User: The site on CutA, a bacterial divalent-cation tolerance protein, is mostly helical and mixes hydrophobic side chains with arginines and glutamates. How can a 79-residue minibinder cover the greasy parts while accommodating those charges?
Target: MGANCSEVVVFVTAATAEEAERLGLIIVESRLAACANVLNGIRSIFRWENKVNVENECLMLIKTTLERYPELEAVIRRHHSYSIPEIIALPVIAGSAPYLKWVRDETRK
Starting binder: MLKLRLIEVQRFNGIEVRAYESEDGRYEVFASTGDGRVRLNLFDVKKIPKYLDMAEADVSSPEEVERKALELLEEYVAR

Predicted complex (target, then binder):
Amino acid sequence: MGANCSEVVVFVTAATAEEAERLGLIIVESRLAACANVLNGIRSIFRWENKVNVENECLMLIKTTLERYPELEAVIRRHHSYSIPEIIALPVIAGSAPYLKWVRDETRK
Amino acid sequence: MLKLRLIEVQRFNGIEVRAYESEDGRYEVFASTGDGRVRLNLFDVKKIPKYLDMAEADVSSPEEVERKALELLEEYVAR
């Protein structure tokens, strides 16, 4: 995994926009994330208990750092309505320097 | 007297996260420890989780992490 990256984008799927915004608020306020974008109206197609399901969900795009990620994941898992929520992190391999600095600054004390 | 219960420990990339819950279930403290320093976040989880406060400290053991987590909670509720 990208041990050389300091910034990550975390994808989190939530059942509703209300839940996504609630989770986004606590992680931004606690400086676990610099930003959480909430994309409403996604369609999720997945197999669960041997059935293919189609659901309406929301997607969160969370900007944070590798250092903050493990606590971010723990807080989301603890307070997510799903028992097995989708939480995955992708490294930011490049980005505008002022923006990435802002991400680091806002997740720092 | 306030007490904390450890509910979860996770480790990733040299960071250990310990999640604590107050005995009455109202408060949670998440402790992230790396390179001998801990960052603590306090949440009210009575209803909708809300961020309350934070602290940082040097620590050398999980027992010290727990003590610092309890201190944060105690100082907050004493206000």

Reply: It begins by laying a sheet across the helices. The binder's Phe12, Phe30 and Phe43 supply nonpolar contact, its Glu8 pairs with the target's Arg77, and its Glu21 and Glu28 pair with the target's Arg78. However plausible they look, all structures and binding effects here are predictions, not measurements.

User: Is proline in place of the binder's Phe12, in the first strand, a predicted upgrade for binding?

Reply: No, it's a predicted downgrade. Phenylalanine covers the target's Leu66, Tyr69 and Pro70, whereas proline keeps only Pro70 and picks up Glu73. The binder's Gln10 gains contacts, but its Asn13, Glu21 and Val45 lose theirs. Proline lacks a backbone NH and may distort the strand. The starting design remains the running best.

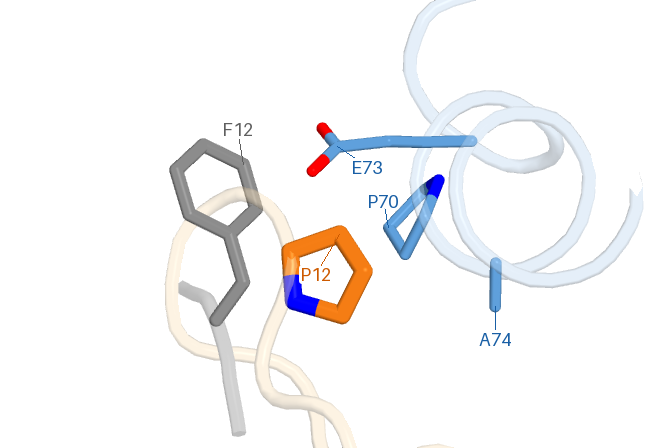
Proline in place of Phe12 near the target's Pro70, Glu73 and Ala74, with the old binder overlaid on the new pose (old side chain gray, new orange, target blue). Here and below, any dashes link polar atoms that lie close in one sampled model; the description keeps to bonds found in a majority of the models.

User: Is modelled binding impaired by serine in place of Gln10 and phenylalanine in place of Tyr51, in the first and fifth strands?

Reply: Not at all; it's predicted to be enhanced, and this mutant becomes the running best. Serine grazes the target's Arg77, as glutamine does, and also Ala74. Phenylalanine rests on the target's Glu29 and Ser30 just like tyrosine, so the hydroxyl seems dispensable. Such similar contacts don't explain the gain or show which substitution provides it.

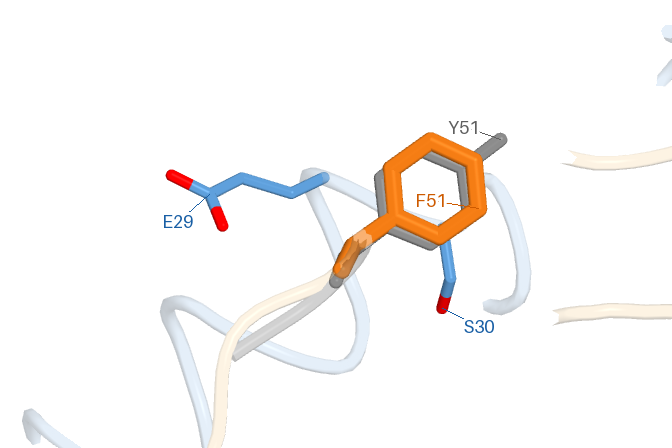
Phenylalanine in place of Tyr51, beside the target's Glu29 and Ser30.

User: Is glutamine in place of Phe30, in the third strand, tolerated without loss of predicted affinity?

Reply: No, much of the predicted affinity is lost, and the running best stands. The ring lies against the target's Glu71, Ala74, Val75 and Arg78, while the mutant has no reliable docked structure. A polar amide is probably a poor cover for the alanine, the valine and the hydrocarbon stems of the charged residues.

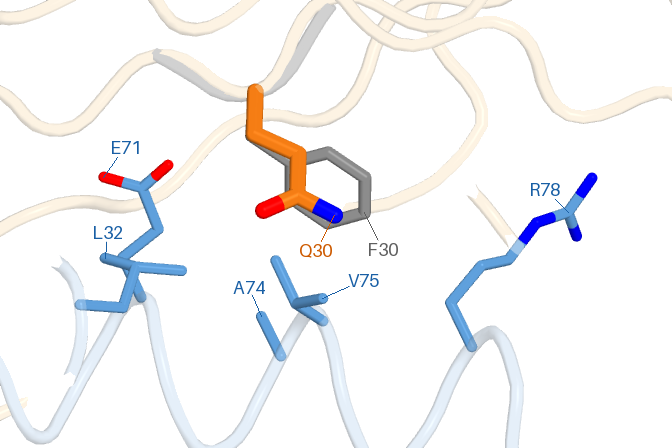
Glutamine in place of Phe30, overlaid on the earlier pose near the target's Glu71, Ala74, Val75 and Arg78.

User: Evaluate the effect on affinity of proline in place of Phe43, in the fourth strand.

Reply: Predicted affinity decreases sharply, so phenylalanine stays. Its ring meets the target's Ser30 and Val75; with proline, the binder finds no convincing placement. Lost packing and a disturbed strand could both contribute.

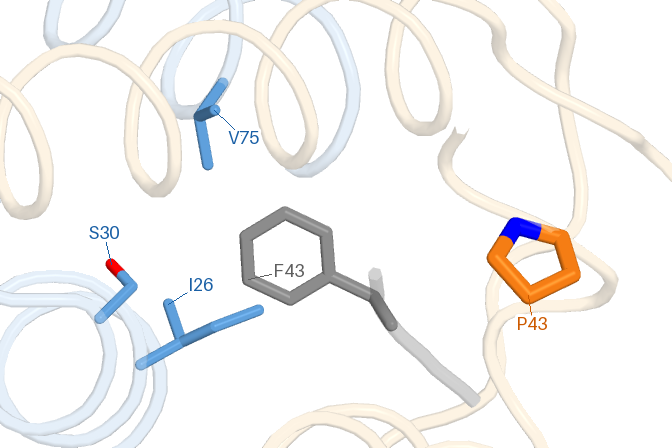
Proline in place of Phe43, overlaid on the earlier pose near the target's Ile26, Ser30 and Val75.

User: Take leucine in place of Ala19, serine in place of Lys46 and arginine in place of Lys50. Is that an upgrade over the running best?

Reply: Yes, it's a predicted upgrade, and all three carry forward. From the second strand, leucine reaches the target's Arg78, which alanine does not, while the binder's Ile7 lets go of it. Loop position 46 has no lasting contact either way, and position 50 still only brushes the target's Ile26. Leucine against arginine's hydrocarbon stem is a plausible source of the gain, but it isn't tested alone.

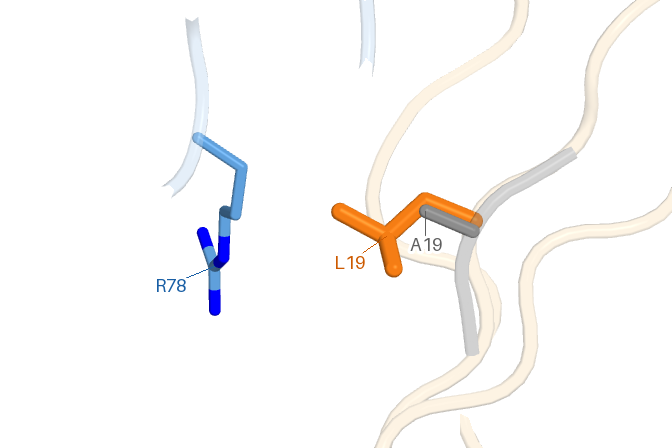
Leucine in place of Ala19, beside the target's Arg78.

User: Is binding impaired by lysine in place of Asn13, tyrosine in place of Phe43 and methionine in place of Glu56?

Reply: Yes, it's predicted to be severely impaired, and none is kept. In the running best, these positions touch the target's Leu66, Ser30 and Lys109, respectively. The mutant's placement is uncertain. Tyrosine might bury a hydroxyl awkwardly, but the other substitutions could equally be responsible.

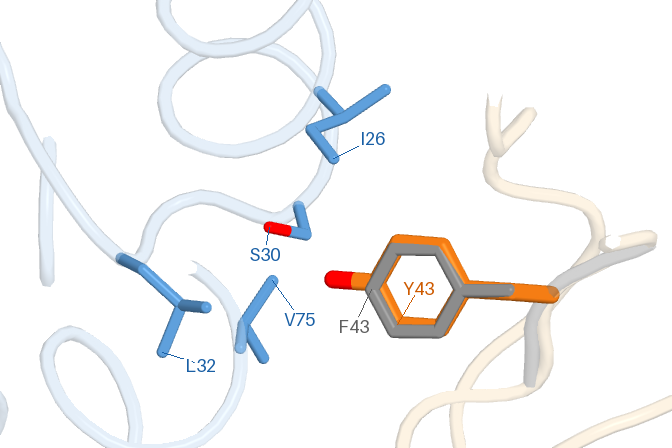
Tyrosine in place of Phe43, overlaid on the earlier pose near the target's Ile26, Ser30, Leu32 and Val75.

User: Are aspartate in place of Glu8 and leucine in place of Phe12, both in the first strand, tolerated?

Reply: Yes, with predicted affinity about unchanged, so the running best stays. The shorter acid gives up the salt bridge to the target's Arg77. Leucine preserves the packing on the target's Tyr69 and Pro70, and the binder's Val17 gains contact with the target's Ala74. Neither that bridge nor an aromatic ring at 12 appears essential, though opposing effects could cancel.

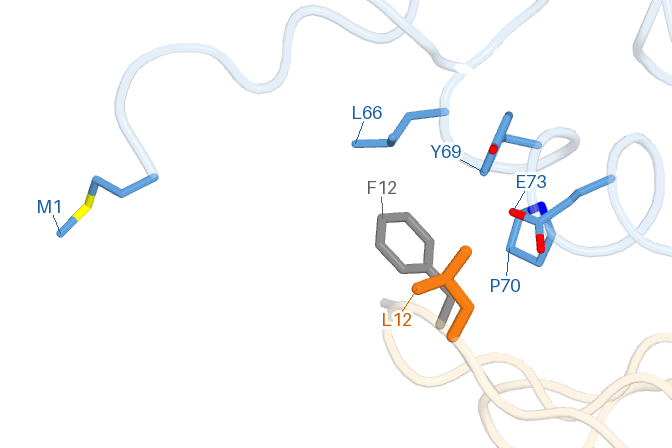
Leucine in place of Phe12, near the target's Leu66, Tyr69, Pro70 and Glu73.

User: Evaluate the effect of tyrosine in place of Ser10, in the same strand.

Reply: Predicted affinity decreases greatly, and serine stays. Serine only skims the target's Arg77, yet tyrosine leaves no dependable model of the complex. Since glutamine also fits here, the likely problem is a bulky, rigid ring in limited space.

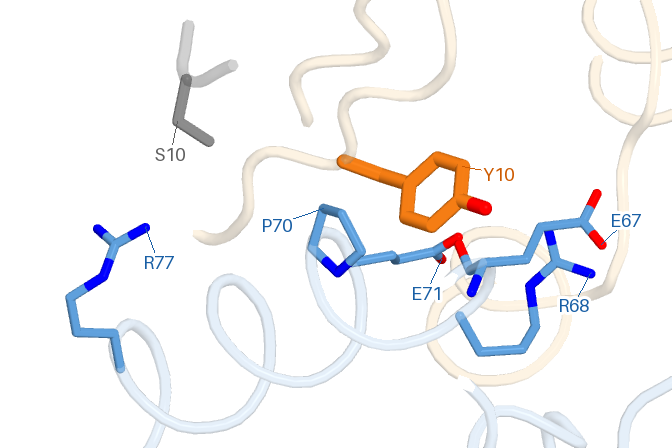
Tyrosine in place of Ser10, overlaid on the earlier pose near the target's Pro70, Glu71 and Arg77.

User: Is it an upgrade to have glutamine in place of Glu8, methionine in place of Asn13 and aspartate in place of Pro49?

Reply: No, it's a large predicted downgrade, and the mutant is dropped. The original residues pair with the target's Arg77, touch its Leu66, and cover its Ile26 and His79, respectively. No trustworthy pose shows what replaces those contacts. A carboxylate at loop position 49 may suit that partly greasy surface poorly, but the substitutions can't be separated.

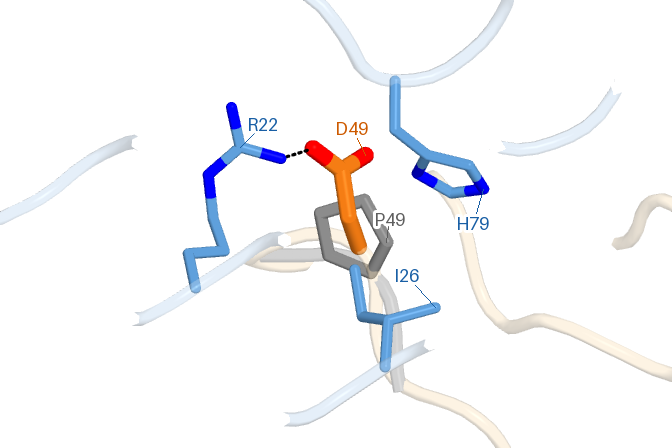
Aspartate in place of Pro49, near the target's Arg22, Ile26 and His79.

User: Is binding impaired by tyrosine in place of Glu21, in the second strand?

Reply: Yes, heavily impaired in the prediction, so glutamate is retained. It forms a salt bridge with the target's Arg78, and the mutant cannot be docked with confidence. Tyrosine removes the complementary charge and adds bulk; either may matter.

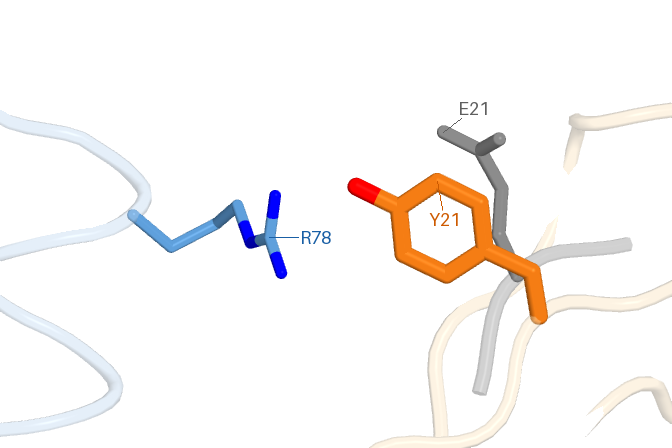
Tyrosine in place of Glu21, beside the target's Arg78.

User: Are phenylalanine in place of Asn13 and glutamine in place of Glu28 tolerated?

Reply: No, predicted affinity falls steeply, and neither is adopted. Asn13 sits in a loop against the target's Leu66. Glu28, in the third strand, pairs with the target's Arg78 and hydrogen-bonds to its His79. Glutamine has the same reach but cannot form a salt bridge. That is a reasonable suspect, although the pose is unresolved and phenylalanine may share the blame.

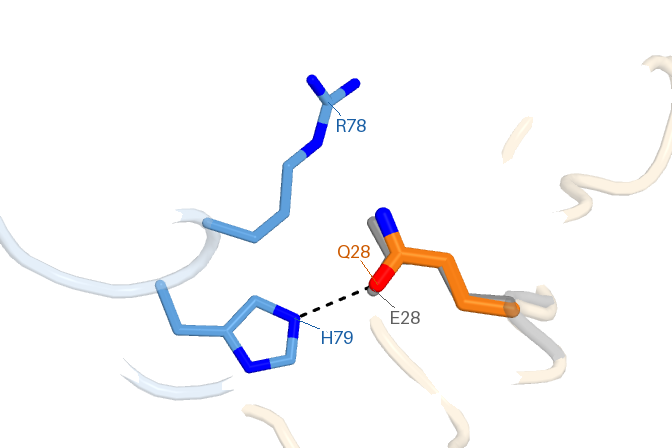
Glutamine in place of Glu28, near the target's Arg78 and His79.

User: Evaluate the effect of glutamate in place of Ile48, a loop residue.

Reply: Predicted affinity increases, making this mutant the running best. Isoleucine simply leans on the target's Arg22. Glutamate keeps that contact and adds a salt bridge, apparently satisfying both the arginine's stem and its charged tip.

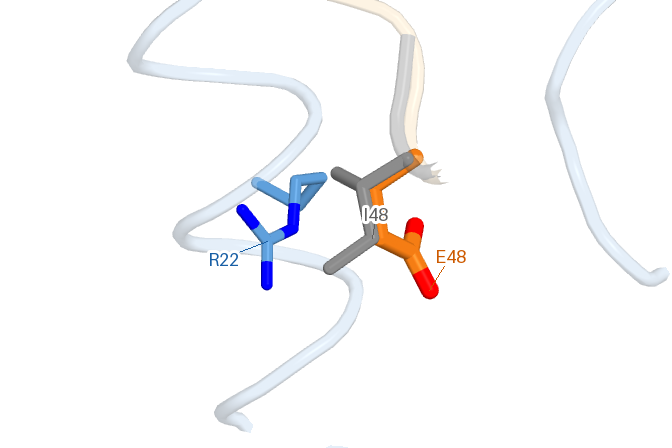
Glutamate in place of Ile48, beside the target's Arg22.

User: Is lysine in place of Glu8, with leucine in place of Ser32 and asparagine in place of Glu48, an upgrade?

Reply: No, it's a major predicted downgrade, leaving the running best unchanged. The mutant removes the acids paired with the target's Arg77 and Arg22, along with the hydroxyl bonded to its Glu71. No credible pose emerges. Lysine may also repel Arg77, but no single cause is isolated.

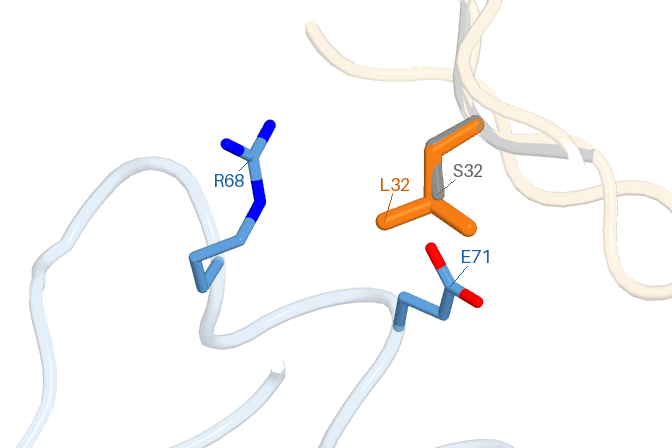
Leucine in place of Ser32, overlaid on the earlier pose near the target's Arg68 and Glu71.

User: Is binding impaired by aspartate in place of Glu48 and isoleucine in place of Phe51?

Reply: Yes, it's predicted to be impaired, so both are discarded. Aspartate still touches the target's Arg22 but makes no salt bridge in this mutant. Isoleucine keeps contact with the target's Glu29 and Ser30, while the binder's Met54 loses the target's Lys109. Either substitution could account for the decline.

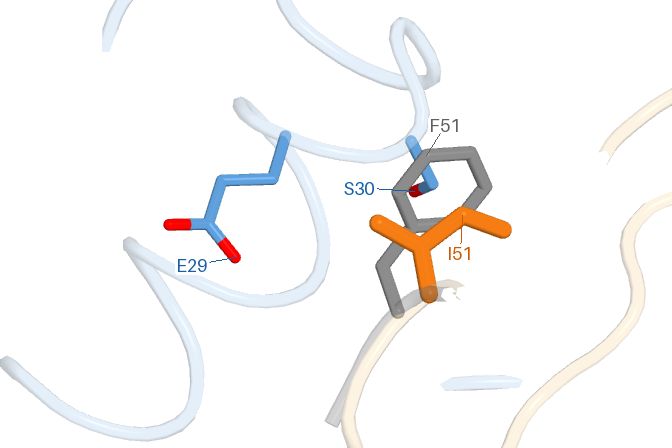
Isoleucine in place of Phe51, beside the target's Glu29 and Ser30.

User: Are glutamine in place of Arg39, isoleucine in place of Asn41 and leucine in place of Val45 tolerated?

Reply: No, the predicted loss of affinity is large, and the running best holds. From the fourth strand, Arg39 bonds to the backbone of the target's Ser30 and pairs with its Glu71, which Asn41 also hydrogen-bonds. Glutamine instead bonds to the target's Arg68, isoleucine offers only packing against Ser30, Leu32 and Glu71, and leucine loosens the contact with His79. The binder's Ser32 releases Glu71 too. Stripping that carboxylate of its polar partners probably outweighs removing the like charge near Arg68.

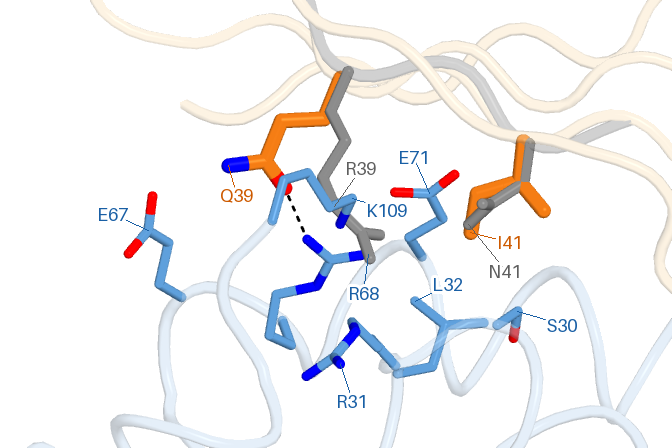
Glutamine in place of Arg39 and isoleucine in place of Asn41, near the target's Ser30, Leu32, Arg68 and Glu71.

User: Evaluate the effect of aspartate in place of Glu48, histidine in place of Pro49 and tyrosine in place of Met54.

Reply: Predicted affinity decreases, and none carries forward. Here aspartate does bridge to the target's Arg22, so it isn't inherently too short. Histidine, like proline, touches the target's His79, but tyrosine loses its Lys109. Although the binder's Phe43 gains the target's Ile26, Arg39 loses its bridge to the target's Glu71 and Val45 leaves His79. These scattered losses may add up.

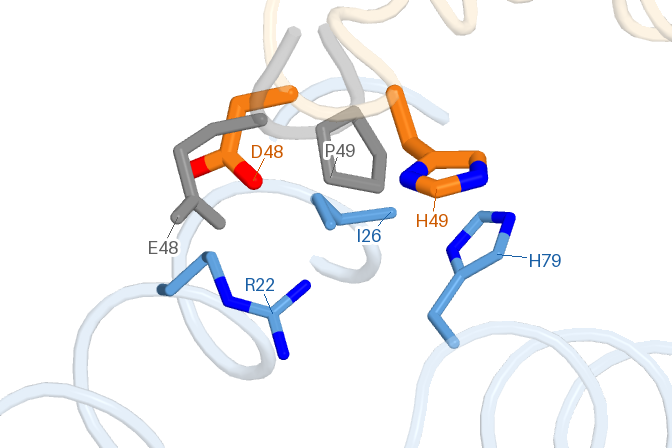
Histidine in place of Pro49 and aspartate in place of Glu48, near the target's Arg22, Ile26 and His79.

User: Is tyrosine in place of Glu28 an upgrade over the running best?

Reply: No, it's a steep predicted downgrade, and glutamate stays. The mutant has no well-defined bound arrangement. Because this substitution comes alone, it points to position 28 itself, where a large neutral ring presumably cannot reproduce glutamate's bonds to the target's Arg78 and His79.

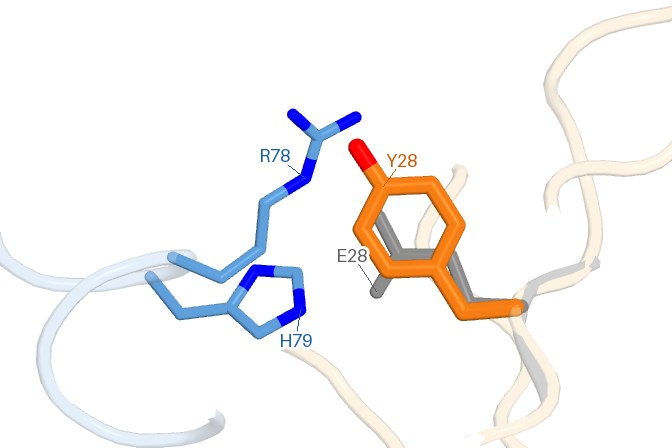
Tyrosine in place of Glu28, overlaid on the earlier pose near the target's Arg78 and His79.

User: Is binding impaired by tyrosine in place of Ile15, in the second strand, and methionine in place of Arg50?

Reply: Yes, the prediction is for impaired binding, and the pair is set aside. Tyrosine keeps isoleucine's contact with the target's Pro70 and adds Glu67, while methionine, like arginine, hardly reaches its Ile26. However, the binder's Ser32 loses its hydrogen bond to the target's Glu71, which may cost more than the extra packing returns.

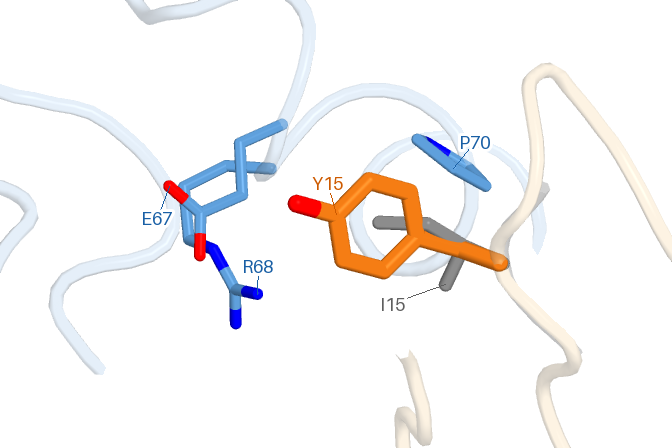
Tyrosine in place of Ile15, near the target's Glu67, Arg68 and Pro70.

User: Are aspartate in place of Glu28, leucine in place of Ser32 and tryptophan in place of Phe43 tolerated?

Reply: No, predicted affinity drops a long way, so these are not kept. Aspartate holds the target's Arg78 but misses His79. Leucine trades the hydrogen bond to the target's Glu71 for packing on it and Pro70. Tryptophan adds contact with the target's Ile26 and Leu32 and bonds to Glu71. Among other shifts, the binder's Ile15 and Val17 come off the target's Pro70, suggesting that the added bulk unseats the sheet.

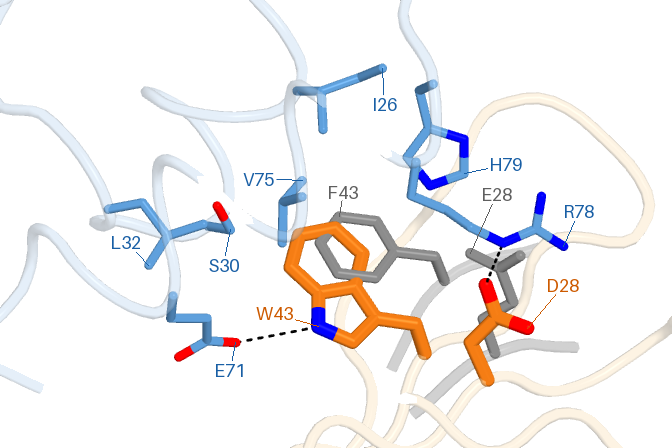
Tryptophan in place of Phe43 and aspartate in place of Glu28, near the target's Ile26, Glu71, Val75, Arg78 and His79.

User: Which design is best overall?

Reply: The one carrying Ser10, Leu19, Ser46, Glu48, Arg50 and Phe51. It has a confidently modelled interface and is predicted to bind far better than the start.
Final binder: MLKLRLIEVSRFNGIEVRLYESEDGRYEVFASTGDGRVRLNLFDVSKEPRFLDMAEADVSSPEEVERKALELLEEYVAR

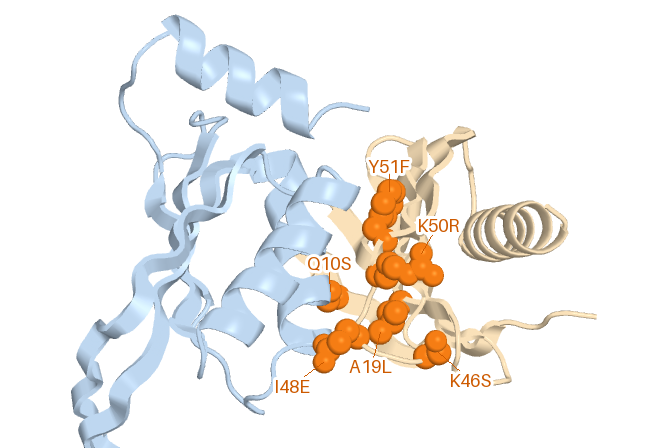
The whole final complex, with the target pale blue, the binder pale orange and side chains that differ from the start as orange spheres.

User: What does this target want from a binder?

Reply: The predictions favor a nonpolar core, with the binder's Phe30 and Phe43 over the target's Val75 and its neighbors. They also favor hydrophobic residues at binder positions 12, 15 and 17 around the target's Pro70; leucine appears to suffice at 12.

Around that core, they favor glutamates at 21 and 28 for the target's Arg78, perhaps helped by Leu19, and at 48 for its Arg22. The acid at 8 seems less critical. The target's Glu71 appears best served by the binder's polar Ser32, Arg39 and Asn41, though that evidence comes from combined substitutions.

They argue against proline at strand positions 12 and 43, a polar amide at 30, tyrosine at 10, 21 or 28, and trading the hydrogen bonds around the target's Glu71 for extra bulk.